# Substitutions in an antibody Fv against a DUF4327 protein

The target is a DUF4327 domain-containing protein from Cyanophyceae.

Target sequence, whose residues carry no prefix: MSTGTLSTSQPTRYTIEVIREEARQLVEKGIISRKQPIYTLCQYIPAREWVCVECELEQCDYLLRDRIGDLLSHESWEND

Starting Fv, with heavy (H:) and light (L:) chains each numbered sequentially: VH: EVTLKESGPALVKPTQTLTLTCTFSGFSLTTPKAEVGWIRQPPGKALEWLANIRGSDDIYYNPSLKNRLTISKDTSKNQVVLTMTNMDPVDTATYYCARALFSGLGVWGQGTMVTVSS VL: DIQMTQSPSSLSASVGDRVTITCLASEDIWLLLAWYQQKPGKAPKLLIYAASKLASGVPSRFSGSGSGTDYTLTISSLQPEDFATYYCQQIYSDRLTFGGGTKVEIK

Co-folded model of the target and the binder:
């Protein structure tokens, strides 16, 4: 069954792997494409949460001009 | 705490090669996606982007200057080097290096003025 | 190459005026536009990214808008410290072109 109580206290909820997974799902559904800028994701993530996504992308040194394909092509390289 | 500083000659003769060094701190180019760029500005004129280099060695040049520019890095010294060949008086400008962040060119050096004259 | 056409090239305005600067891209840049402020003798300072997002520490009288090829920087109430030259830059392609700049002079 599901995980228990959520809590909304969220110091940092969006890891780079979570962001990649969300982008991959949107690509697989045909909603976005690998050619689009990573910033396109802001249309599909609530504005309040997007601030956390931007922080994580910046900590990973992504740039606004990077594409969704660049985000996804690093899955195998940044394996934990 | 990120800082960048440009260094190189203040005066260059026409036809000579200019070499500029950007020395930075507060980040490293051992990170593959980190990026440093060079921009110049002739006196009283607009900013002109020259070149960028990433930690992964991806390199991007202004196409109108591509044949004259070479950018490289020395990650152990936290330096990026720009070389520009066949200097001409029209290349007289302040040269800046800058750290690219997600949001754009967020941290700039103070710039170094390079004059090209006989 | 994506060309950035910035207008006007210069303007004069009084303290308290609303100032609007435009930047036209030769092709769609998907909101990937930055605005910079440069004061005489200083390096440029990032004001706005992603067309409309304020950089840290930038006063709220600065705002950006636009989409596609047409973008605008607005200063809602010009202050004496806003005397500067403003540049747009497309950050969509790997070849990061700047606009020609707009010099804002205070009367």
């Amino acid at each position: 069954m599901s995980t228990g109580t959520l809590s909304t206290s969220q110091p940092t909820r969006y890891t780079i792997e979570v962001i990649r997974e969300e982008a991959r799902q949107l690509v697989e559904k045909g909603i976005i494409s690998r050619k689009q800028p990573i910033y396109t994701l802001c249309q599909y993530i609530p504005a309040r949460e997007w601030v956390c996504v931007e922080c994580e992308l910046e900590q990973c040194d992504y740039l606004l001009r990077d594409r969704i394909g660049d985000l996804l092509s690093h899955e195998s390289w940044e394996n934990d | 705490e990120v800082t960048l500083k440009e260094s190189g000659p203040a005066l260059v003769k026409p036809t000579q090669t200019l070499t500029l060094t950007c020395t930075f701190s507060g980040f490293s180019l051992t990170t593959p996606k980190a990026e440093v760029g060079w921009i110049r500005q002739p006196p009283g004129k607009a900013l002109e982007w020259l070149a960028n280099i990433r930690g992964s060695d991806d390199i991007y040049y202004n196409p109108s200057l591509k044949n004259r520019l070479t950018i490289s890095k020395d990650t152990s010294k936290n330096q990026v080097v720009l070389t520009m060949t066949n200097m001409d008086p029209v290349d007289t400008a302040t040269y800046y290096c800058a750290r690219a962040l997600f949001s754009g060119l967020g941290v700039w050096g103070q710039g170094t003025m390079v004059t090209v004259s006989s | 190459d994506i060309q950035m056409t910035q207008s006007p090239s210069s303007l004069s305005a009084s303290v308290g005026d609303r100032v609007t600067i435009t930047c036209l891209a030769s092709e769609d840049i998907w909101l990937l536009l930055a605005w910079y402020q440069q004061k005489p003798g200083k390096a440029p300072k990032l004001l706005i990214y992603a067309a409309s997002k304020l950089a840290s520490g930038v006063p709220s009288r600065f705002s950006g808008s636009g989409s596609g090829t047409d973008y605008t920087l607005t200063i809602s109430s010009l202050q004496p410290e806003d005397f500067a030259t403003y540049y747009c830059q497309q950050i969509y392609s790997d070849r990061l072109t700047f606009g020609g700049g707009t010099k804002v002079e205070i009367k």

No measurements enter this account; every structure and every outcome is a computed prediction.

## 1. L:I91->T

Compared with the starting design, L:I91->T is computed to be positive for binding. In CDR-L3, isoleucine rests against L64. Threonine gives up that contact, but its backbone hydrogen-bonds to the backbone of R65, and H:F102 gains contact with Y39. The smaller side chain may let the loop settle closer to the target. This variant becomes the working design, the base for further substitutions.

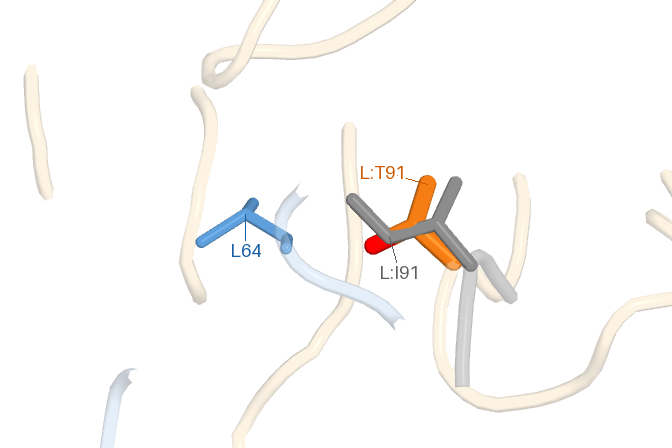
L:I91->T beside L64, with the old side chain gray, the new one orange and target residues blue. Here and below, any dashes link polar atoms that lie close in one sampled model; the discussion ignores those that don't recur across predictions.

## 2. H:A100->W

Against the working design, H:A100->W likely loses heavily on binding. This CDR-H3 alanine touches L63, whereas the tryptophan variant cannot be placed reliably on the target. A space suited to a methyl group probably cannot hold an indole ring. Alanine stays.

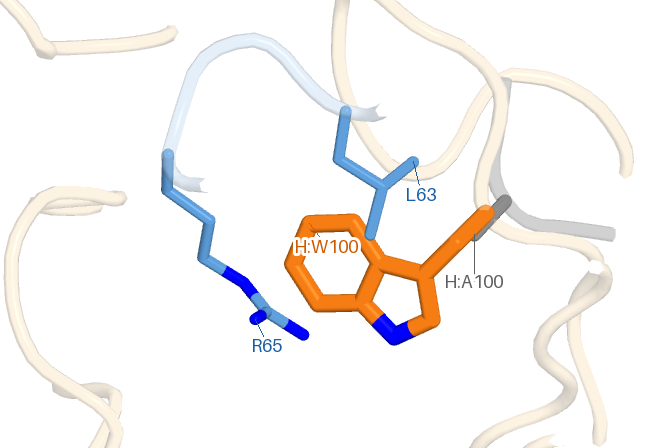
H:A100->W with target residues L63 and R65.

## 3. H:R99->K and L:R95->L

Relative to the working design, H:R99->K with L:R95->L is predicted to make the Fv a better binder. In CDR-H3, arginine's salt bridge to D61 gives way to a glancing contact from lysine, while nearby H:L101 meets E58 and the H:F102 backbone hydrogen-bonds to it. Neither residue at L:95, in CDR-L3, contacts the target consistently. An adjustment of CDR-H3 may repay the lost bridge, but neither substitution can be credited alone. Both are carried forward.

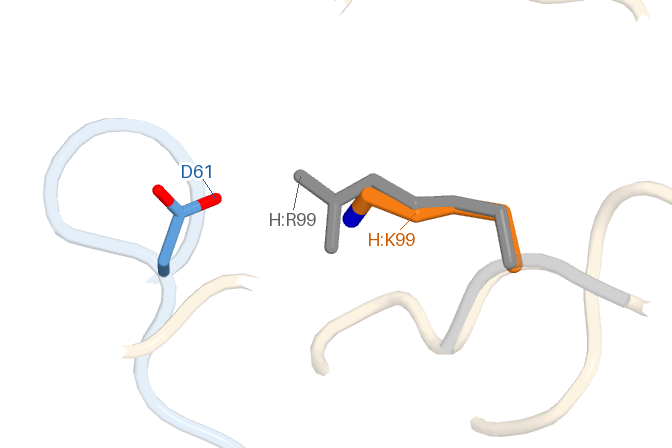
H:R99->K with target residue D61.

## 4. H:F102->M

H:F102->M is computed to be negative for binding compared with the working design. This CDR-H3 phenylalanine lies against Y39, E54, L57, E58, L63 and L64. Methionine keeps the hydrogen bond to E58, but its packing shrinks to E54, L57 and L64, and the backbone bond with L64 disappears. A flexible chain seems to fill this broad site less well than a flat ring. Phenylalanine stays.

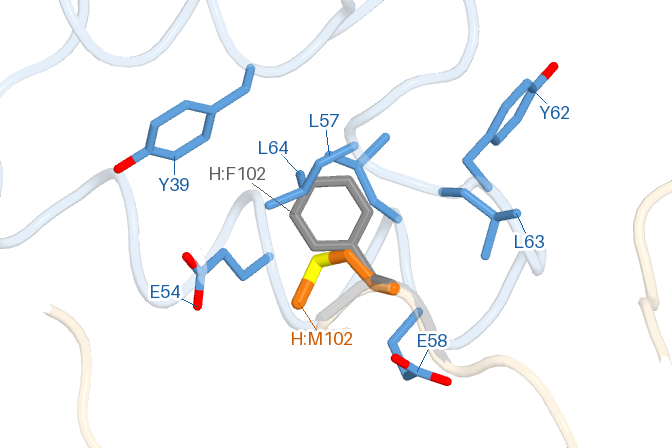
H:F102->M among Y39, E54, L57, E58, Y62, L63 and L64.

## 5. H:T31->R

Against the working design, H:T31->R likely wins on binding. Threonine, in CDR-H1, only grazes D61. Arginine forms a salt bridge with it and a hydrogen bond to the Q59 backbone. Its length and positive charge appear well matched to this acidic part of the target, and it joins the working design.

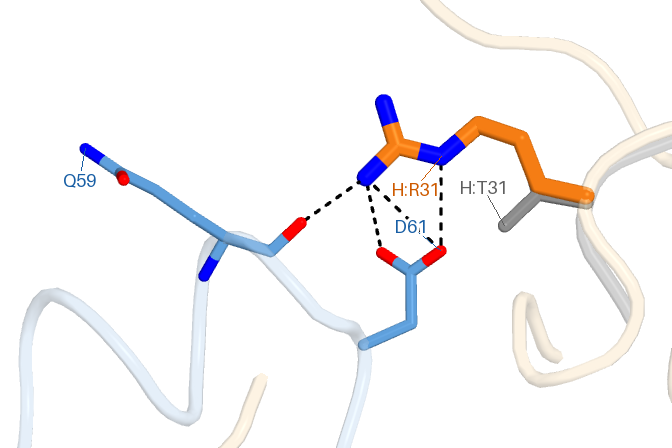
H:T31->R with target residues Q59 and D61.

## 6. L:L32->F

Relative to the working design, L:L32->F is expected to make a much poorer binder. Both side chains contact P37, Y39 and L64 from CDR-L1. With phenylalanine, however, L:T91 loses its backbone bond to R65 and L:Y92 leaves P37. The ring reaches no new partner and may crowd neighbouring CDR-L3 out of position. Leucine is retained.

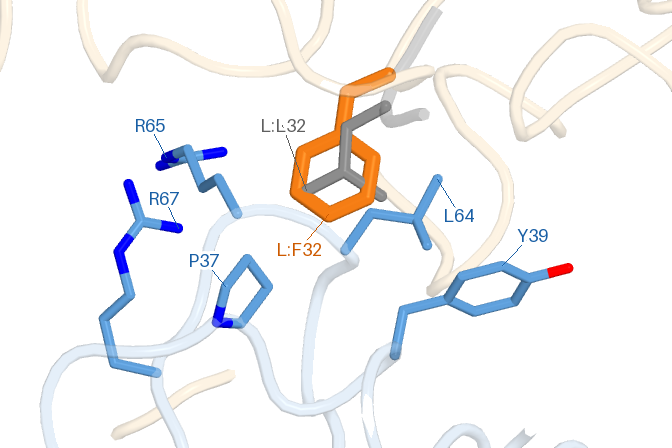
L:L32->F among P37, Y39, L64, R65 and R67.

## 7. H:K33->E and H:F102->L

Together, H:K33->E and H:F102->L are computed to be strongly negative for binding against the working design. In CDR-H1, glutamate keeps lysine's contacts with D61 and Y62, but puts a negative charge beside an aspartate. Leucine loses the ring's contacts with Y39, Y62 and L63, along with the hydrogen bond to E58. Repulsion and reduced packing could both contribute, and a new H:K99 salt bridge to D61 does not rescue the pair. Neither is kept.

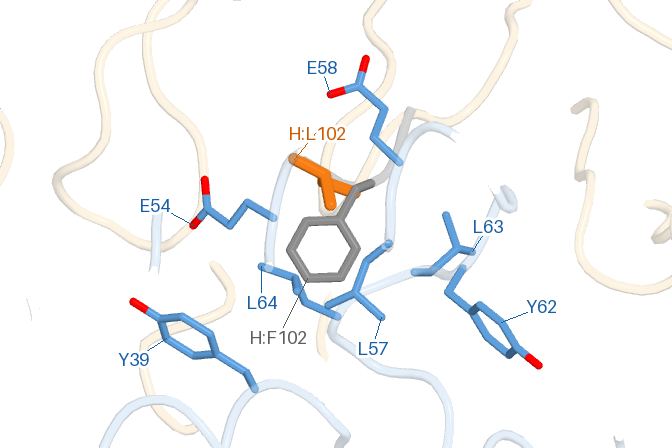
H:F102->L among Y39, E54, L57, E58, Y62, L63 and L64.

## 8. L:A50->F

Against the working design, L:A50->F likely loses on binding by a wide margin. Either residue touches Y39 from CDR-L2, but with phenylalanine L:L32 parts from Y39, L:Y92 parts from P37, and the L:T91 bond to R65 breaks. The added bulk plausibly wedges the light chain away from the target. Alanine stays.

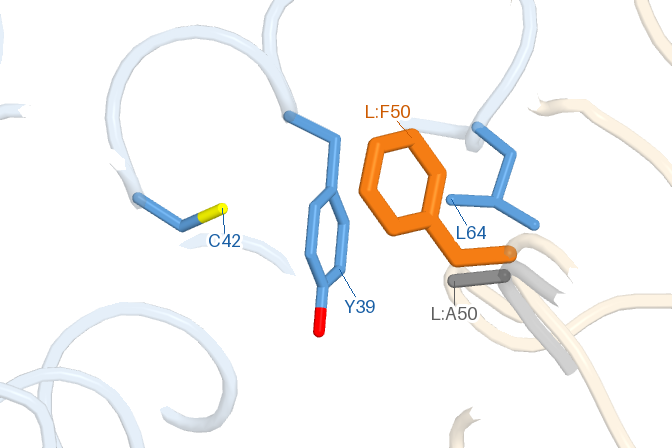
L:A50->F with target residues Y39, C42 and L64.

## 9. H:K33->R

Relative to the working design, H:K33->R is predicted to give an equivalent binder. Arginine preserves the contacts with D61 and Y62 and adds a hydrogen bond to the C60 backbone, but it also approaches the positively charged R20. The new bond and the repulsion may roughly cancel. Lysine is retained.

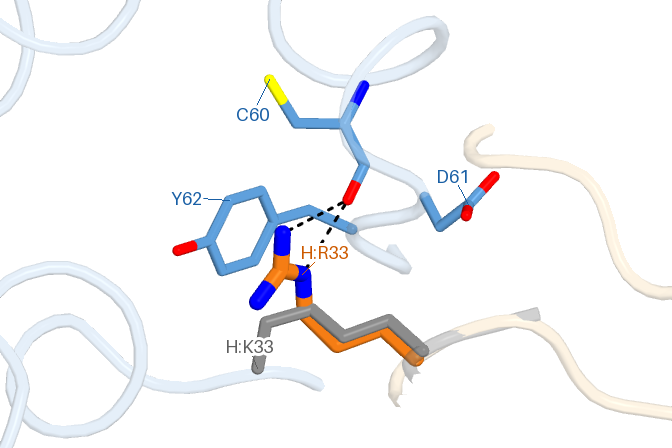
H:K33->R with target residues C60, D61 and Y62.

## 10. L:D94->A

Computed binding is essentially flat for L:D94->A compared with the working design. The CDR-L3 aspartate forms a salt bridge with R65, whereas alanine simply rests against that residue. The bridge may be worth little overall, perhaps because charged groups must shed water to pair and R65 already has a partner in H:E35. Aspartate remains.

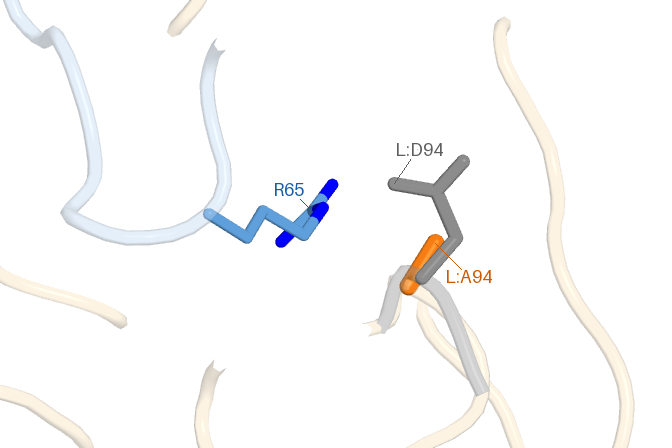
L:D94->A with target residue R65.

## 11. H:A34->Y and H:F102->N

Against the working design, H:A34->Y with H:F102->N likely loses on binding. In CDR-H1, alanine brushes D61, while tyrosine finds no lasting contact. Asparagine hydrogen-bonds to the L64 backbone but retains only L63 and L64 among the ring's neighbours. The Fv shifts on the target, separating H:K33 from Y62 and H:E35 from L63. Losing the aromatic surface is a plausible cause, although tyrosine's share cannot be separated. Both are set aside.

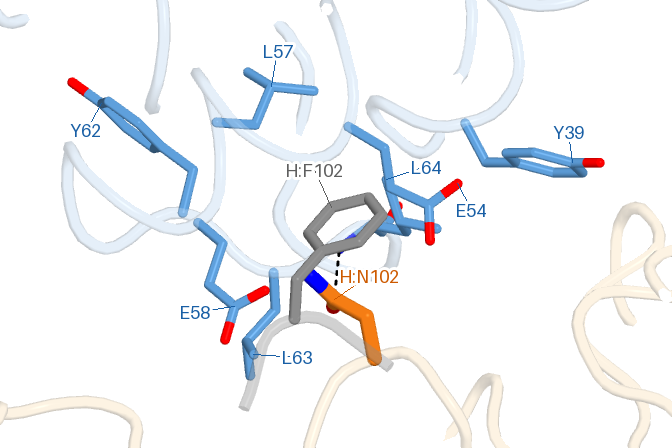
H:F102->N among Y39, E54, L57, E58, Y62, L63 and L64.

## 12. H:A34->V

Relative to the working design, H:A34->V is expected to leave binding about the same. Valine makes fuller contact with D61 than alanine does, while the L:T91 bond to R65 is lost. Extra hydrocarbon beside a carboxylate probably offers little. Alanine stays.

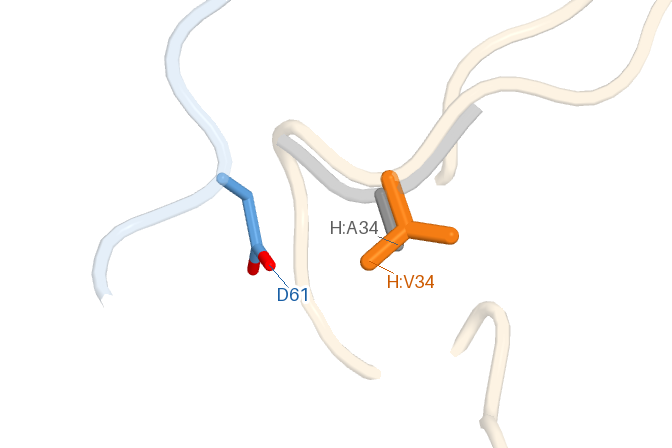
H:A34->V with target residue D61.

## 13. L:Y49->R

Compared with the working design, L:Y49->R is computed to be sharply negative for binding. This framework tyrosine hydrogen-bonds to E54 and lies against both E54 and L64. Arginine makes a salt bridge with E54 but loses the packing, and H:F102 loses its backbone bond with L64. Charge pairing apparently cannot replace a ring that helps enclose L64. Tyrosine is retained.

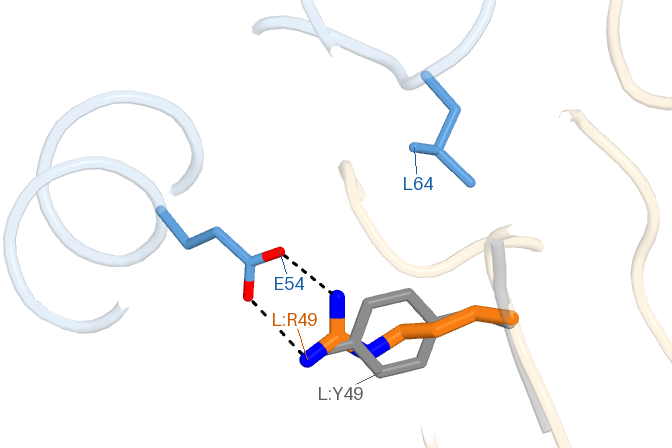
L:Y49->R with target residues E54 and L64.

## 14. H:K33->R and L:W30->D

Against the working design, H:K33->R with L:W30->D likely ties on binding. Arginine again bonds to the C60 backbone and nears R20. In CDR-L1, aspartate keeps tryptophan's contact with P37 but loses Q36, and the L:T91 bond to R65 also disappears. Because H:K33->R alone is neutral in variant 9, the large ring at L:30 seems dispensable. Neither substitution is adopted.

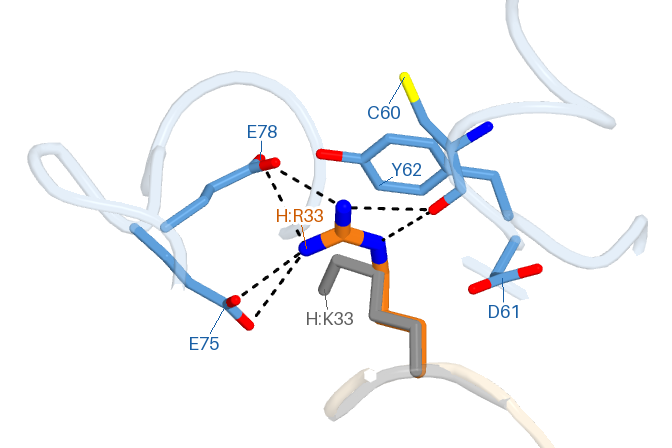
H:K33->R with target residues C60, D61, Y62, E75 and E78.

## 15. L:Y92->S

Relative to the working design, L:Y92->S is predicted to make a far poorer binder. Serine preserves the backbone hydrogen bond to R67, but tyrosine's packing against P37 and R67 is gone, as is the neighbouring L:T91 bond to R65. The ring probably both covers target surface and steadies CDR-L3. Tyrosine stays.

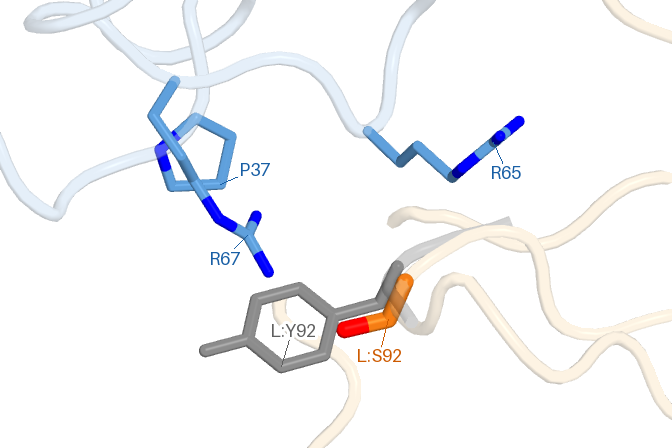
L:Y92->S with target residues P37, R65 and R67.

## 16. H:R31->L and H:F102->M

The computed effect of H:R31->L with H:F102->M is strongly negative for binding against the working design. Leucine only skims D61, forfeiting arginine's salt bridge and its bond to Q59. Methionine loses Y39, Y62, L63 and the backbone bond with L64. The penalty exceeds that of methionine alone in variant 4, on an earlier background, which suggests that both substitutions contribute. Neither is kept.

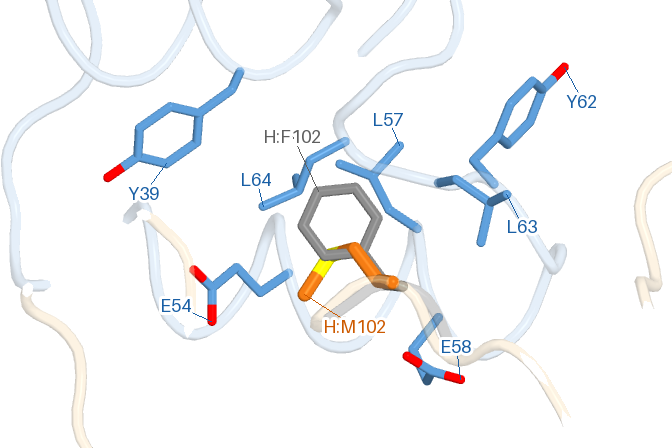
H:F102->M among Y39, E54, L57, E58, Y62, L63 and L64.

## The final design and what the target favors

The best design overall is variant 5, which carries H:T31->R, H:R99->K, L:I91->T and L:R95->L. It is predicted to bind far better than the starting Fv, and its interface is modelled with confidence.

Final sequence: VH: EVTLKESGPALVKPTQTLTLTCTFSGFSLTRPKAEVGWIRQPPGKALEWLANIRGSDDIYYNPSLKNRLTISKDTSKNQVVLTMTNMDPVDTATYYCAKALFSGLGVWGQGTMVTVSS VL: DIQMTQSPSSLSASVGDRVTITCLASEDIWLLLAWYQQKPGKAPKLLIYAASKLASGVPSRFSGSGSGTDYTLTISSLQPEDFATYYCQQTYSDLLTFGGGTKVEIK

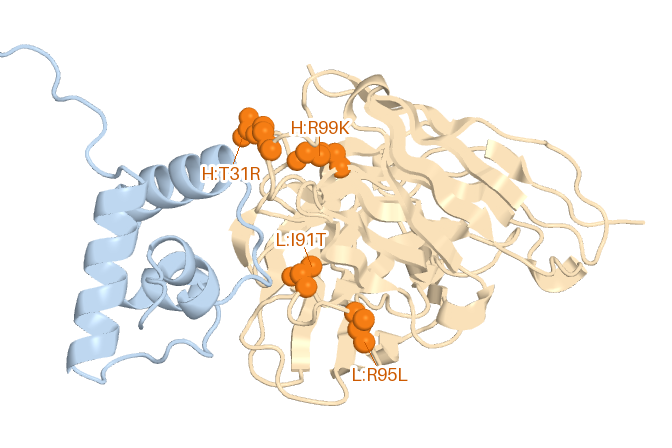
The final complex, with the target pale blue, the binder pale orange and side chains that differ from the start as orange spheres.

The predictions favor aromatic side chains at the heart of the interface. H:F102 spans the surface from Y39 and the E54–E58 helix to L63 and L64, L:Y49 combines packing with a hydrogen bond to E54, and L:Y92 covers P37 and R67. Around them, modest size is preferred: alanine at H:100 and L:50, leucine at L:32 and threonine at L:91. Beside D61, the favored residue at H:31 is a long, positively charged arginine. Lysine at H:99 and leucine at L:95 are supported only as a pair.

There is predicted latitude for arginine at H:33, valine at H:34, alanine at L:94 and probably aspartate at L:30. The L:T91 bond to R65 vanishes in neutral as well as poorer variants, so its loss alone does not explain a penalty. What the predictions disfavor is putting large rings at H:100, L:32 or L:50, or replacing those at H:102, L:49 or L:92, even in exchange for a salt bridge.